# Mutating a minibinder against a deazaflavin-dependent nitroreductase

The target is a protein of the deazaflavin-dependent nitroreductase family from Mycobacteriales.

Target sequence: MTDIDPDFDKSELVADTAALDDFNRNVVAEFRANGGKVGGPFEGGTLLLLHTTGAKSGQPRLSPLAYLDVDGKILIVGSYAGAPKDPAWVHNLRANPKARIEVGTDAYDVTARELPADERDATYPKIVERAPVFAEYQAKTTRAIPLFELVRA

Its binding site combines helices, loops and strands, and the binder is a 71-residue miniprotein with three helices.

Starting binder sequence: GLTPEEALIEFLQYMSNLLPPKKFDELERFIERKFRERKDAGLSFTIEEALAFFEEWLPQHARRRARERNQ

Here is the predicted structure of the unmutated complex.
Amino acid sequence: MTDIDPDFDKSELVADTAALDDFNRNVVAEFRANGGKVGGPFEGGTLLLLHTTGAKSGQPRLSPLAYLDVDGKILIVGSYAGAPKDPAWVHNLRANPKARIEVGTDAYDVTARELPADERDATYPKIVERAPVFAEYQAKTTRAIPLFELVRA
Amino acid sequence: GLTPEEALIEFLQYMSNLLPPKKFDELERFIERKFRERKDAGLSFTIEEALAFFEEWLPQHARRRARERNQ
Repeated sequence: MTDIDPDFDKSELVADTAALDDFNRNVVAEFRANGGKVGGPFEGGTLLLLHTTGAKSGQPRLSPLAYLDVDGKILIVGSYAGAPKDPAWVHNLRANPKARIEVGTDAYDVTARELPADERDATYPKIVERAPVFAEYQAKTTRAIPLFELVRA
Repeated sequence: GLTPEEALIEFLQYMSNLLPPKKFDELERFIERKFRERKDAGLSFTIEEALAFFEEWLPQHARRRARERNQ
């Protein structure tokens, strides 16, 4: 866990993301210093730190990410605010589903299980019940927004 | 480097992973307005500038929440 983990796979990043790297490091530092809580606009949200392997670079990545607890399962949603493409962490997890998370004060290994289409379709309405904006995100795109369960290894 | 449009997209997509959805929707509207204003003025839009606008948005978000509680 000592490697520098840049935002996004560097083979997919453009040169002007250094400020976002600094921002990301500050969020991670606050998360770790405050038992998994980050203040300001993030207050009231539920964040975890996701350690992935970059799909192209093979380099470690560390990304704070909002999650949902649905029926005792930790779910992360590849909505990307309704963009027509998946976020980078979706590609990373598909290439290597072995990951590690930090949540609250806990840290443990997980396997990221992408929900198959029928389960995704059954689960997405529950996500919308918790946060109706996810219906708007799905309406903005023709891609089926992927859901991943983070299963403790 | 990123074009202004690419910087906007990358910034908003990054923030969508972190912010609660309702707060993200508020930020998205604010940032898109700032982007439009700068584009109309012939000015740049970078990730660094997007983060500066995010910091500008923070007090406005706090004041809006306070007014909602008082109503």

On the target, the site includes a helical face bearing Leu20, Phe23 and Asn24, a loop with Pro41 and Phe42, and a strand from Pro64 to Ala66. Tyr80, Trp89 and the charged Glu136 and Lys140 also belong to it.

All structures and binding outcomes here are computed predictions, and none comes from an experiment. Each step makes one mutation in the template, meaning the best binder so far, and is compared with it.

## Step 1: Asn17Asp

Q: Binder Asn17, in the first helix, rests against target Leu65 and forms a backbone-to-backbone hydrogen bond with target Ala66. Does Asn17Asp sacrifice binding strength?

A: No, predicted strength is preserved, and the template stays. Aspartate keeps these contacts and adds a hydrogen bond to target Trp89. The cost of partly burying a charge may cancel the value of that bond.

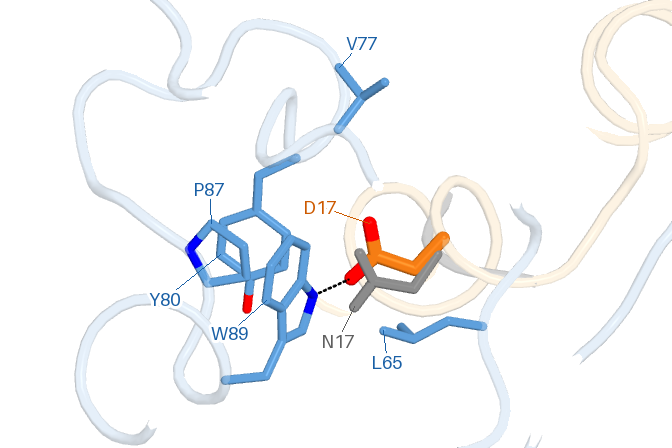
Asn17Asp is shown with the old side chain gray, the new one orange, and target Leu65, Tyr80 and Trp89 blue. The close-ups each come from a single predicted structure, whose polar contacts are dashed; only those that persist from model to model count as bonds in the text.

## Step 2: Glu48Ile

Q: Binder Glu48, in the third helix, only grazes target Ala19. Which tag fits Glu48Ile: better, worse or tie?

A: A predicted tie, so Glu48 stays. Isoleucine brushes target Ala15, Asp16 and Ala19, probably burying too little of its nonpolar surface to matter.

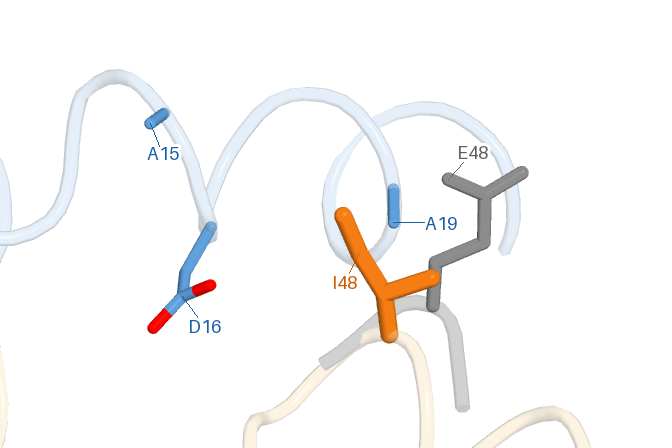
Glu48Ile is shown beside target Ala15, Asp16 and Ala19.

## Step 3: Asn17Gln

Q: Binder Asn17 still meets target Leu65 and the backbone of Ala66. What happens to binding in the Asn17Gln variant?

A: It is predicted to go up, and this variant becomes the template. Glutamine retains the old contacts, reaches target Tyr80 and hydrogen-bonds to target Trp89. Binder Ser16 also gains a hydrogen bond to the backbone of target Ala81. Since aspartate reaches Trp89 without benefit, the advantage likely lies in glutamine's extra length or lack of charge.

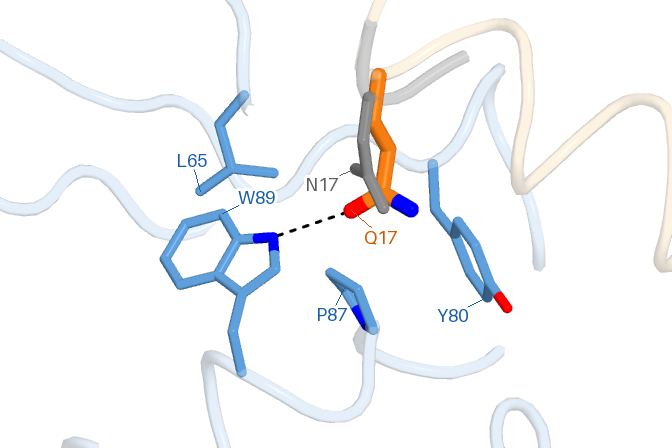
Asn17Gln appears among target Leu65, Tyr80, Pro87 and Trp89.

## Step 4: Lys23Val

Q: Binder Lys23, in the second helix, lies against target Pro41. Is Lys23Val worth pursuing for binding?

A: Yes, it is predicted to bind better, and Val23 joins the template. Valine also contacts target Pro41, and a compact hydrocarbon may suit that ring better than a flexible, charged chain. Elsewhere, binder Arg65 gains a salt bridge to target Glu43, while binder Ser16 loses its hydrogen bond to target Ala81.

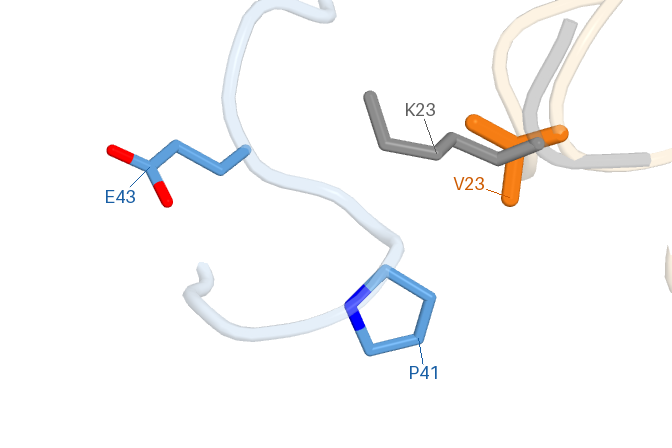
Lys23Val is drawn with target Pro41 and Glu43.

## Step 5: Tyr14Asn

Q: Binder Tyr14, in the first helix, contacts target Leu20 and Phe23 and hydrogen-bonds to target Asn24. Does Tyr14Asn sacrifice binding strength?

A: No, predicted strength improves, and the mutation is carried forward. Asparagine gives up Phe23 but keeps the Leu20 contact and the Asn24 bond. Binder Glu6 now meets target Leu13, binder Pro20 meets target Phe42, and binder Gln13 trades contact with target Ala83 for a hydrogen bond to target Tyr80. The salt bridge from binder Glu10 to target Lys85 disappears. The smaller side chain may let its neighbours settle more comfortably.

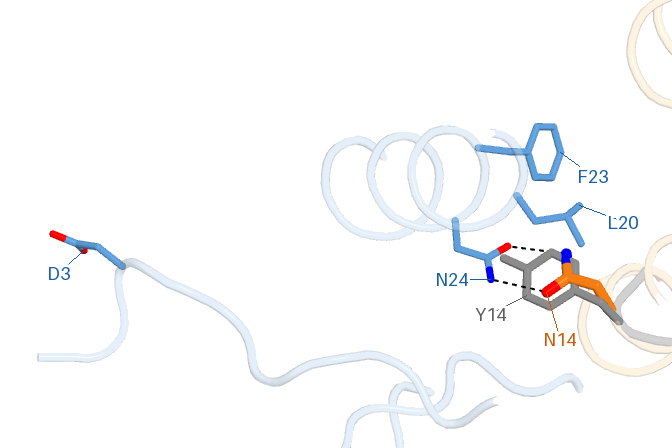
Tyr14Asn is shown with target Asp3, Leu20, Phe23 and Asn24.

## Step 6: Gln13Gly

Q: Binder Gln13, in the first helix, leans on target Tyr80 and hydrogen-bonds to it. Is Gln13Gly better, worse or a tie?

A: Better, by prediction, and Gly13 enters the template. Glycine only skims target Tyr80 and Ala81, but binder Glu10 now hydrogen-bonds to that tyrosine and regains its salt bridge to target Lys85. Binder Ser16 recovers its bond to target Ala81, while binder Glu6 leaves target Leu13. Removing the side chain plausibly makes room for these polar contacts, outweighing glycine's usual cost in a helix.

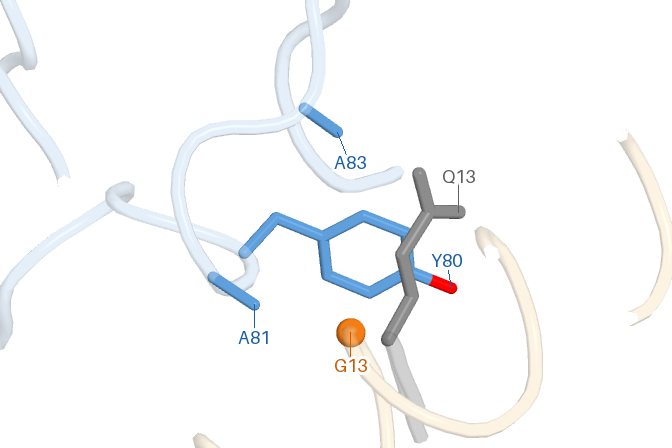
Gln13Gly appears beside target Tyr80, Ala81 and Ala83.

## Step 7: Glu32Lys

Q: Binder Glu32, in the second helix, has no lasting contact with the target. What happens to binding with Glu32Lys?

A: It is expected to stay put, and the template is unchanged. The lysine lies near target Lys140, and binder Arg69 loses a salt bridge to target Glu43. Water may screen the repulsion between the lysines.

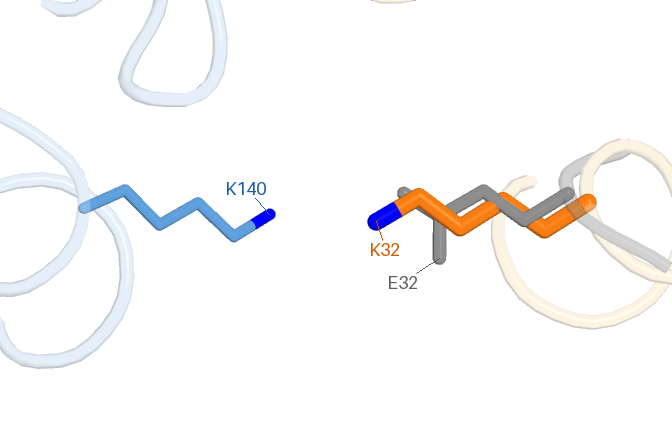
Glu32Lys is drawn with target Lys140.

## Step 8: Leu19Asn

Q: Binder Leu19, in the loop after the first helix, nestles against target Pro41 and Phe42. Is Leu19Asn worth pursuing for binding?

A: No, it is predicted to bind far worse, so Leu19 stays. The variant cannot be placed reliably on the target, leaving its contacts unknown. A polar amide is probably a poor substitute for leucine against these nonpolar rings.

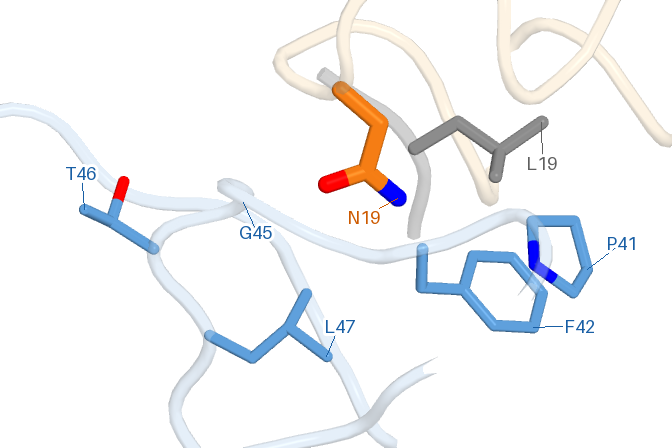
Leu19Asn is shown with target Pro41, Phe42 and Leu47.

## Step 9: Glu48Leu

Q: In the current template, binder Glu48 rests on target Ala19. Does Glu48Leu sacrifice binding strength?

A: No, computed strength holds level, and the template keeps glutamate. Leucine makes the same contact, and the small alanine seems to offer little reward for a more hydrophobic partner.

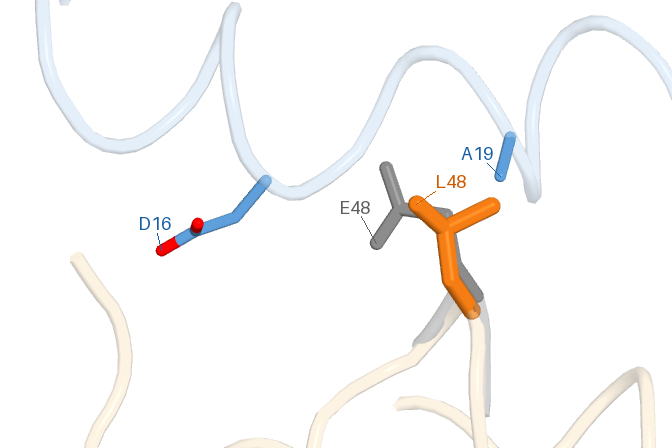
Glu48Leu appears beside target Asp16 and Ala19.

## Step 10: Glu28Asp

Q: Binder Glu28, in the second helix, forms a salt bridge with target Lys140 and sits near target Glu136. Which tag fits Glu28Asp: better, worse or tie?

A: A tie is predicted, and Glu28 stays. The shorter aspartate hardly reaches Lys140 and no longer sits close to Glu136, so lost attraction and relieved repulsion may balance. Binder Arg65 and Arg69 also lose their salt bridges to target Glu43.

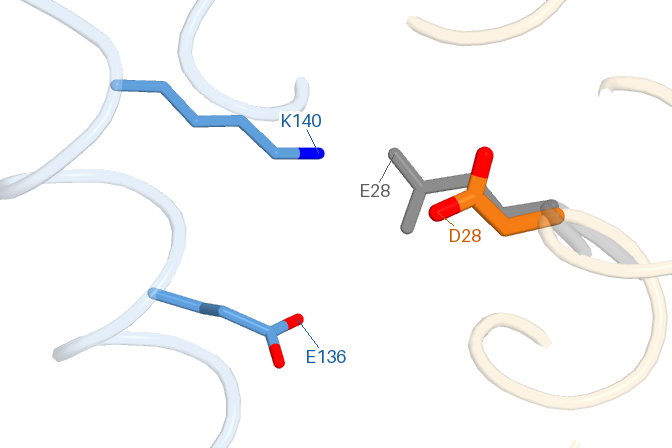
Glu28Asp is drawn with target Glu136 and Lys140.

## Step 11: Leu18Tyr

Q: Binder Leu18, at the end of the first helix, sits among target Phe23, Phe42 and Pro64. What happens to binding with Leu18Tyr?

A: It is predicted to fall sharply, and the template keeps leucine. Tyrosine loses target Phe23, retains Phe42 and Pro64, and extends to Leu65 and Ala66. The binder moves, separating its Trp57 from target Pro41 and its Arg65 from target Glu43. The larger, rigid ring probably does not fit the space that leucine fills.

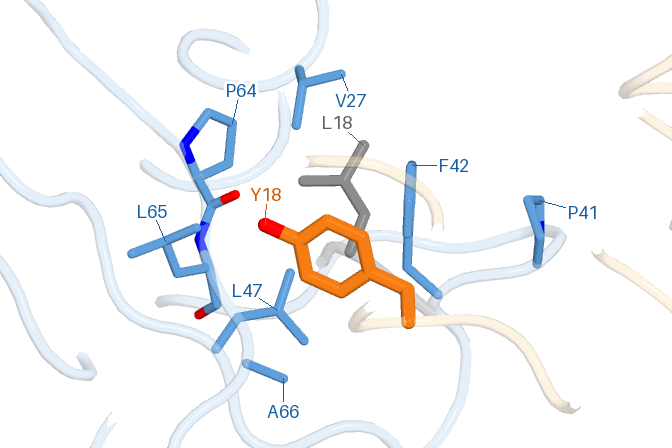
Leu18Tyr appears among target Phe42, Pro64, Leu65 and Ala66.

## Step 12: Leu19Gly

Q: Binder Leu19 lies against target Pro41 and Phe42. Is Leu19Gly worth pursuing for binding?

A: No, modelled binding is far worse, and the mutation is dropped. No dependable bound arrangement emerges. Glycine removes the nonpolar side chain and may also loosen the loop. Together with the asparagine result, this suggests a need for hydrophobic bulk here.

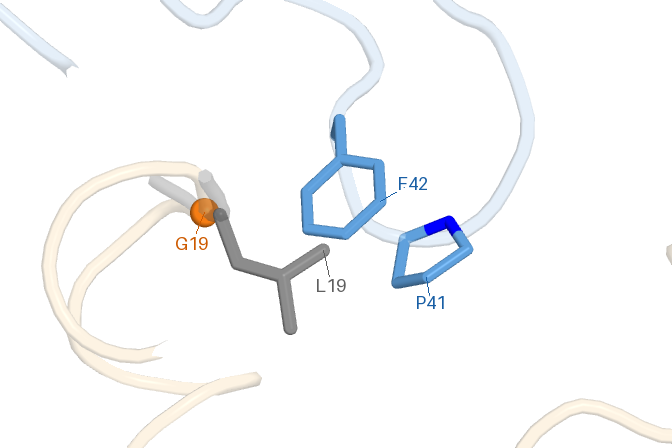
Leu19Gly is shown beside target Pro41 and Phe42.

## Step 13: Leu12Asp

Q: Binder Leu12, in the first helix, makes only glancing contact with target Ala81. Does Leu12Asp sacrifice binding strength?

A: No, strength is predicted to be about the same, and the template stands. Aspartate touches Ala81 just as lightly, while binder Arg69 loses its bridge to target Glu43. The position seems too peripheral for the charge to matter.

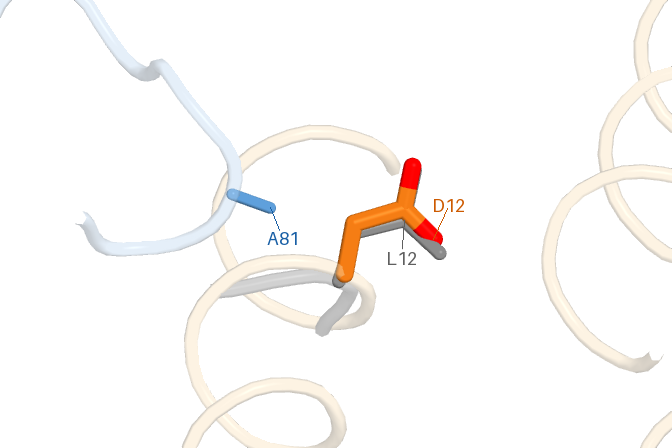
Leu12Asp is drawn with target Ala81.

## Step 14: Glu49Asp

Q: Binder Glu49, in the third helix, does not consistently touch the target. Is Glu49Asp better, worse or a tie?

A: A computed tie, so Glu49 stays. Aspartate keeps the charge and likewise finds no partner, which probably explains the result. The bridge from binder Arg69 to target Glu43 again lapses without evident cost.

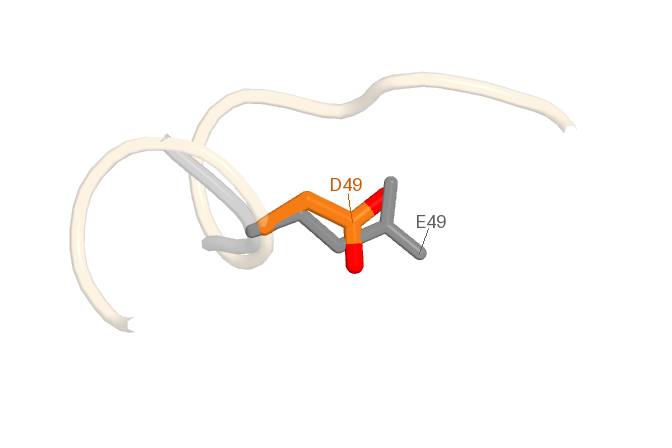
Glu49Asp is shown with no target residue near enough to draw.

## Step 15: Glu48Asn

Q: Binder Glu48 contacts target Ala19. What happens to binding with Glu48Asn?

A: It is predicted to hold steady, and the template does not change. The shorter, neutral asparagine only brushes Ala19. With charged, polar and hydrophobic residues all comparable, this position appears to contribute little.

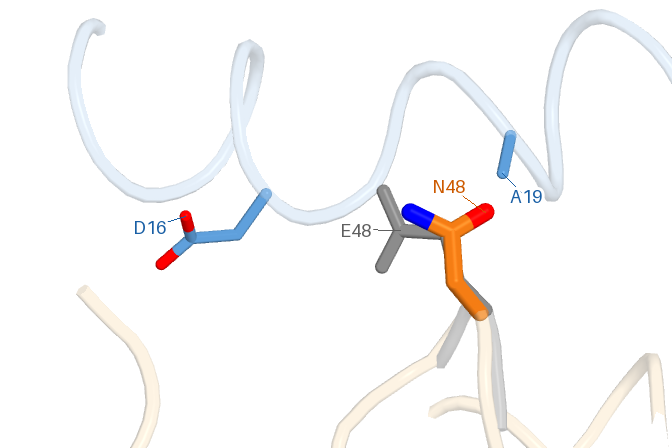
Glu48Asn appears with target Asp16 and Ala19.

## Step 16: Met15Leu

Q: Binder Met15, in the first helix, presses against target Phe23. Is Met15Leu worth pursuing?

A: Not for binding, which is predicted to be unchanged, so Met15 stays. Leucine meets the same ring, and its similar size and nonpolar character likely let it do the same job.

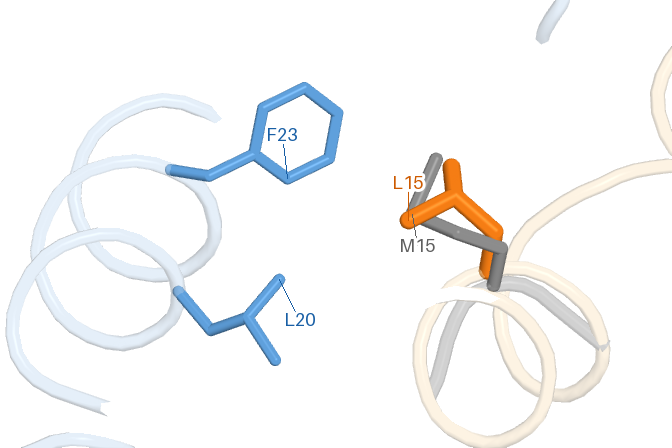
Met15Leu is shown beside target Leu20 and Phe23.

## Step 17: Glu28Pro

Q: Binder Glu28 pairs with target Lys140, close to target Glu136. Does Glu28Pro sacrifice binding strength?

A: Yes, a great deal of predicted strength is lost, and the template keeps Glu28. Proline finds no stable partner, the binder changes position, and its Val23, Trp57 and His61 all leave target Pro41. Aspartate gives up the salt bridge harmlessly, so the likelier cause is distortion of the second helix by proline, which cannot donate a backbone hydrogen bond.

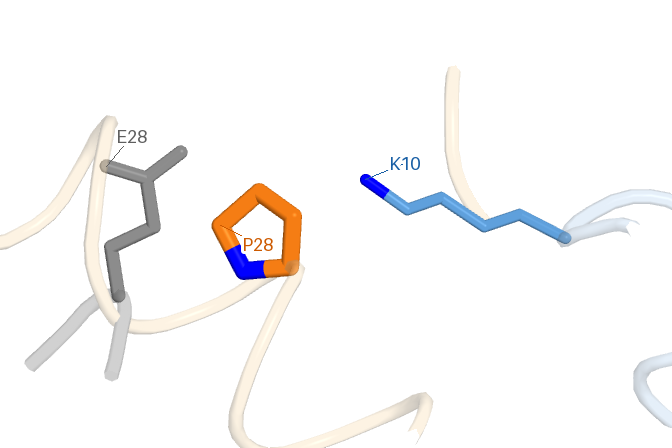
Glu28Pro is shown with target Lys10, the old binder overlaid on the new pose.

## Step 18: Glu6Trp

Q: Binder Glu6, early in the first helix, has no persistent target contact in this template. Which tag fits Glu6Trp: better, worse or tie?

A: The prediction is a tie, and Glu6 stays. Tryptophan lies against target Pro84 and Lys85, while binder Arg69 loses its bridge to target Glu43. The contacts do not explain why the added packing brings no gain.

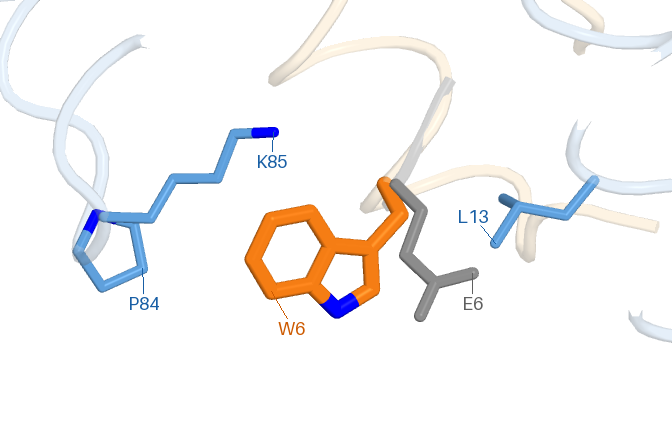
Glu6Trp is drawn with target Leu13, Pro84 and Lys85.

## Step 19: Leu19Tyr

Q: Binder Leu19 rests on target Pro41 and Phe42. What happens to binding with Leu19Tyr?

A: It is predicted to go down, so leucine is retained. Tyrosine keeps these contacts, binder Pro21 gains one with target Val133, and binder Arg69 loses its bridge to target Glu43. The drop is smaller than with asparagine or glycine, suggesting that the ring supplies useful nonpolar surface but fits less well than leucine.

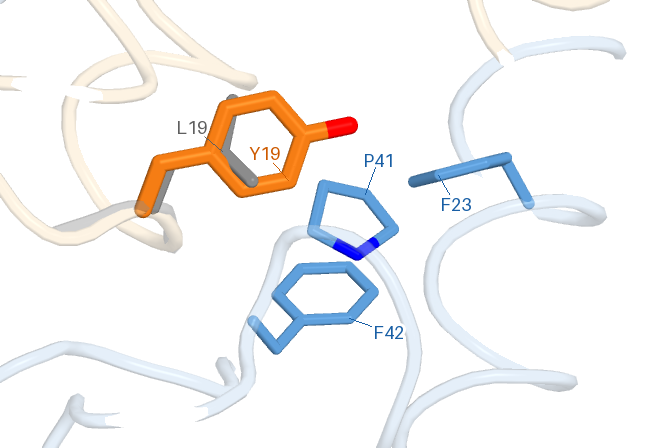
Leu19Tyr appears among target Phe23, Pro41 and Phe42.

## The best design overall

The template from step 6 ranks highest. It carries Gln13Gly, Tyr14Asn, Asn17Gln and Lys23Val, and is predicted to bind far better than the starting design, with a confidently modelled interface.

Final binder sequence: GLTPEEALIEFLGNMSQLLPPKVFDELERFIERKFRERKDAGLSFTIEEALAFFEEWLPQHARRRARERNQ

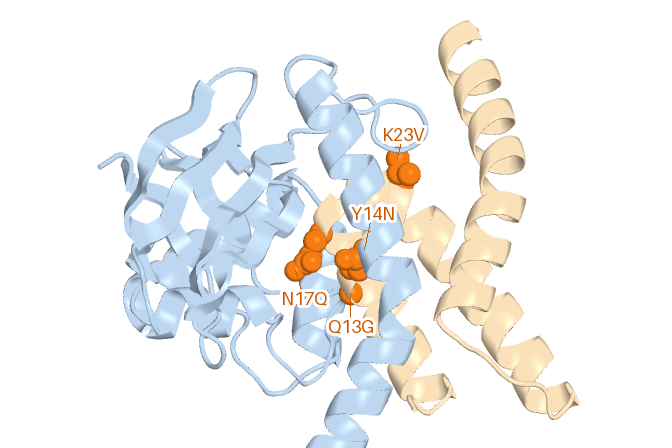
The final complex shows the target in pale blue, the binder in pale orange, and side chains that differ from the start as orange spheres.

## What this target wants from a binder

The predictions favor a hydrophobic centre, with binder Leu18 against target Phe23, Phe42 and Pro64, and binder Leu19 against target Pro41 and Phe42. Methionine or leucine serves at binder position 15, and valine is preferred to lysine at 23. Binder Ile47, Leu51, Phe54, Trp57 and Leu58 extend this nonpolar surface, though no step tests them.

Along the binder's first helix, the predictions favor glycine at 13, a compact asparagine at 14 for target Asn24, and a longer, neutral glutamine at 17 for target Tyr80 and Trp89. Binder positions 6, 12, 32, 48 and 49 tolerate the substitutions tried, and the salt bridges to target Glu43 and Lys140 appear dispensable.

The predictions argue against tyrosine at binder position 18, against replacing Leu19 with a small polar residue, glycine or tyrosine, and against proline at 28 in the second helix.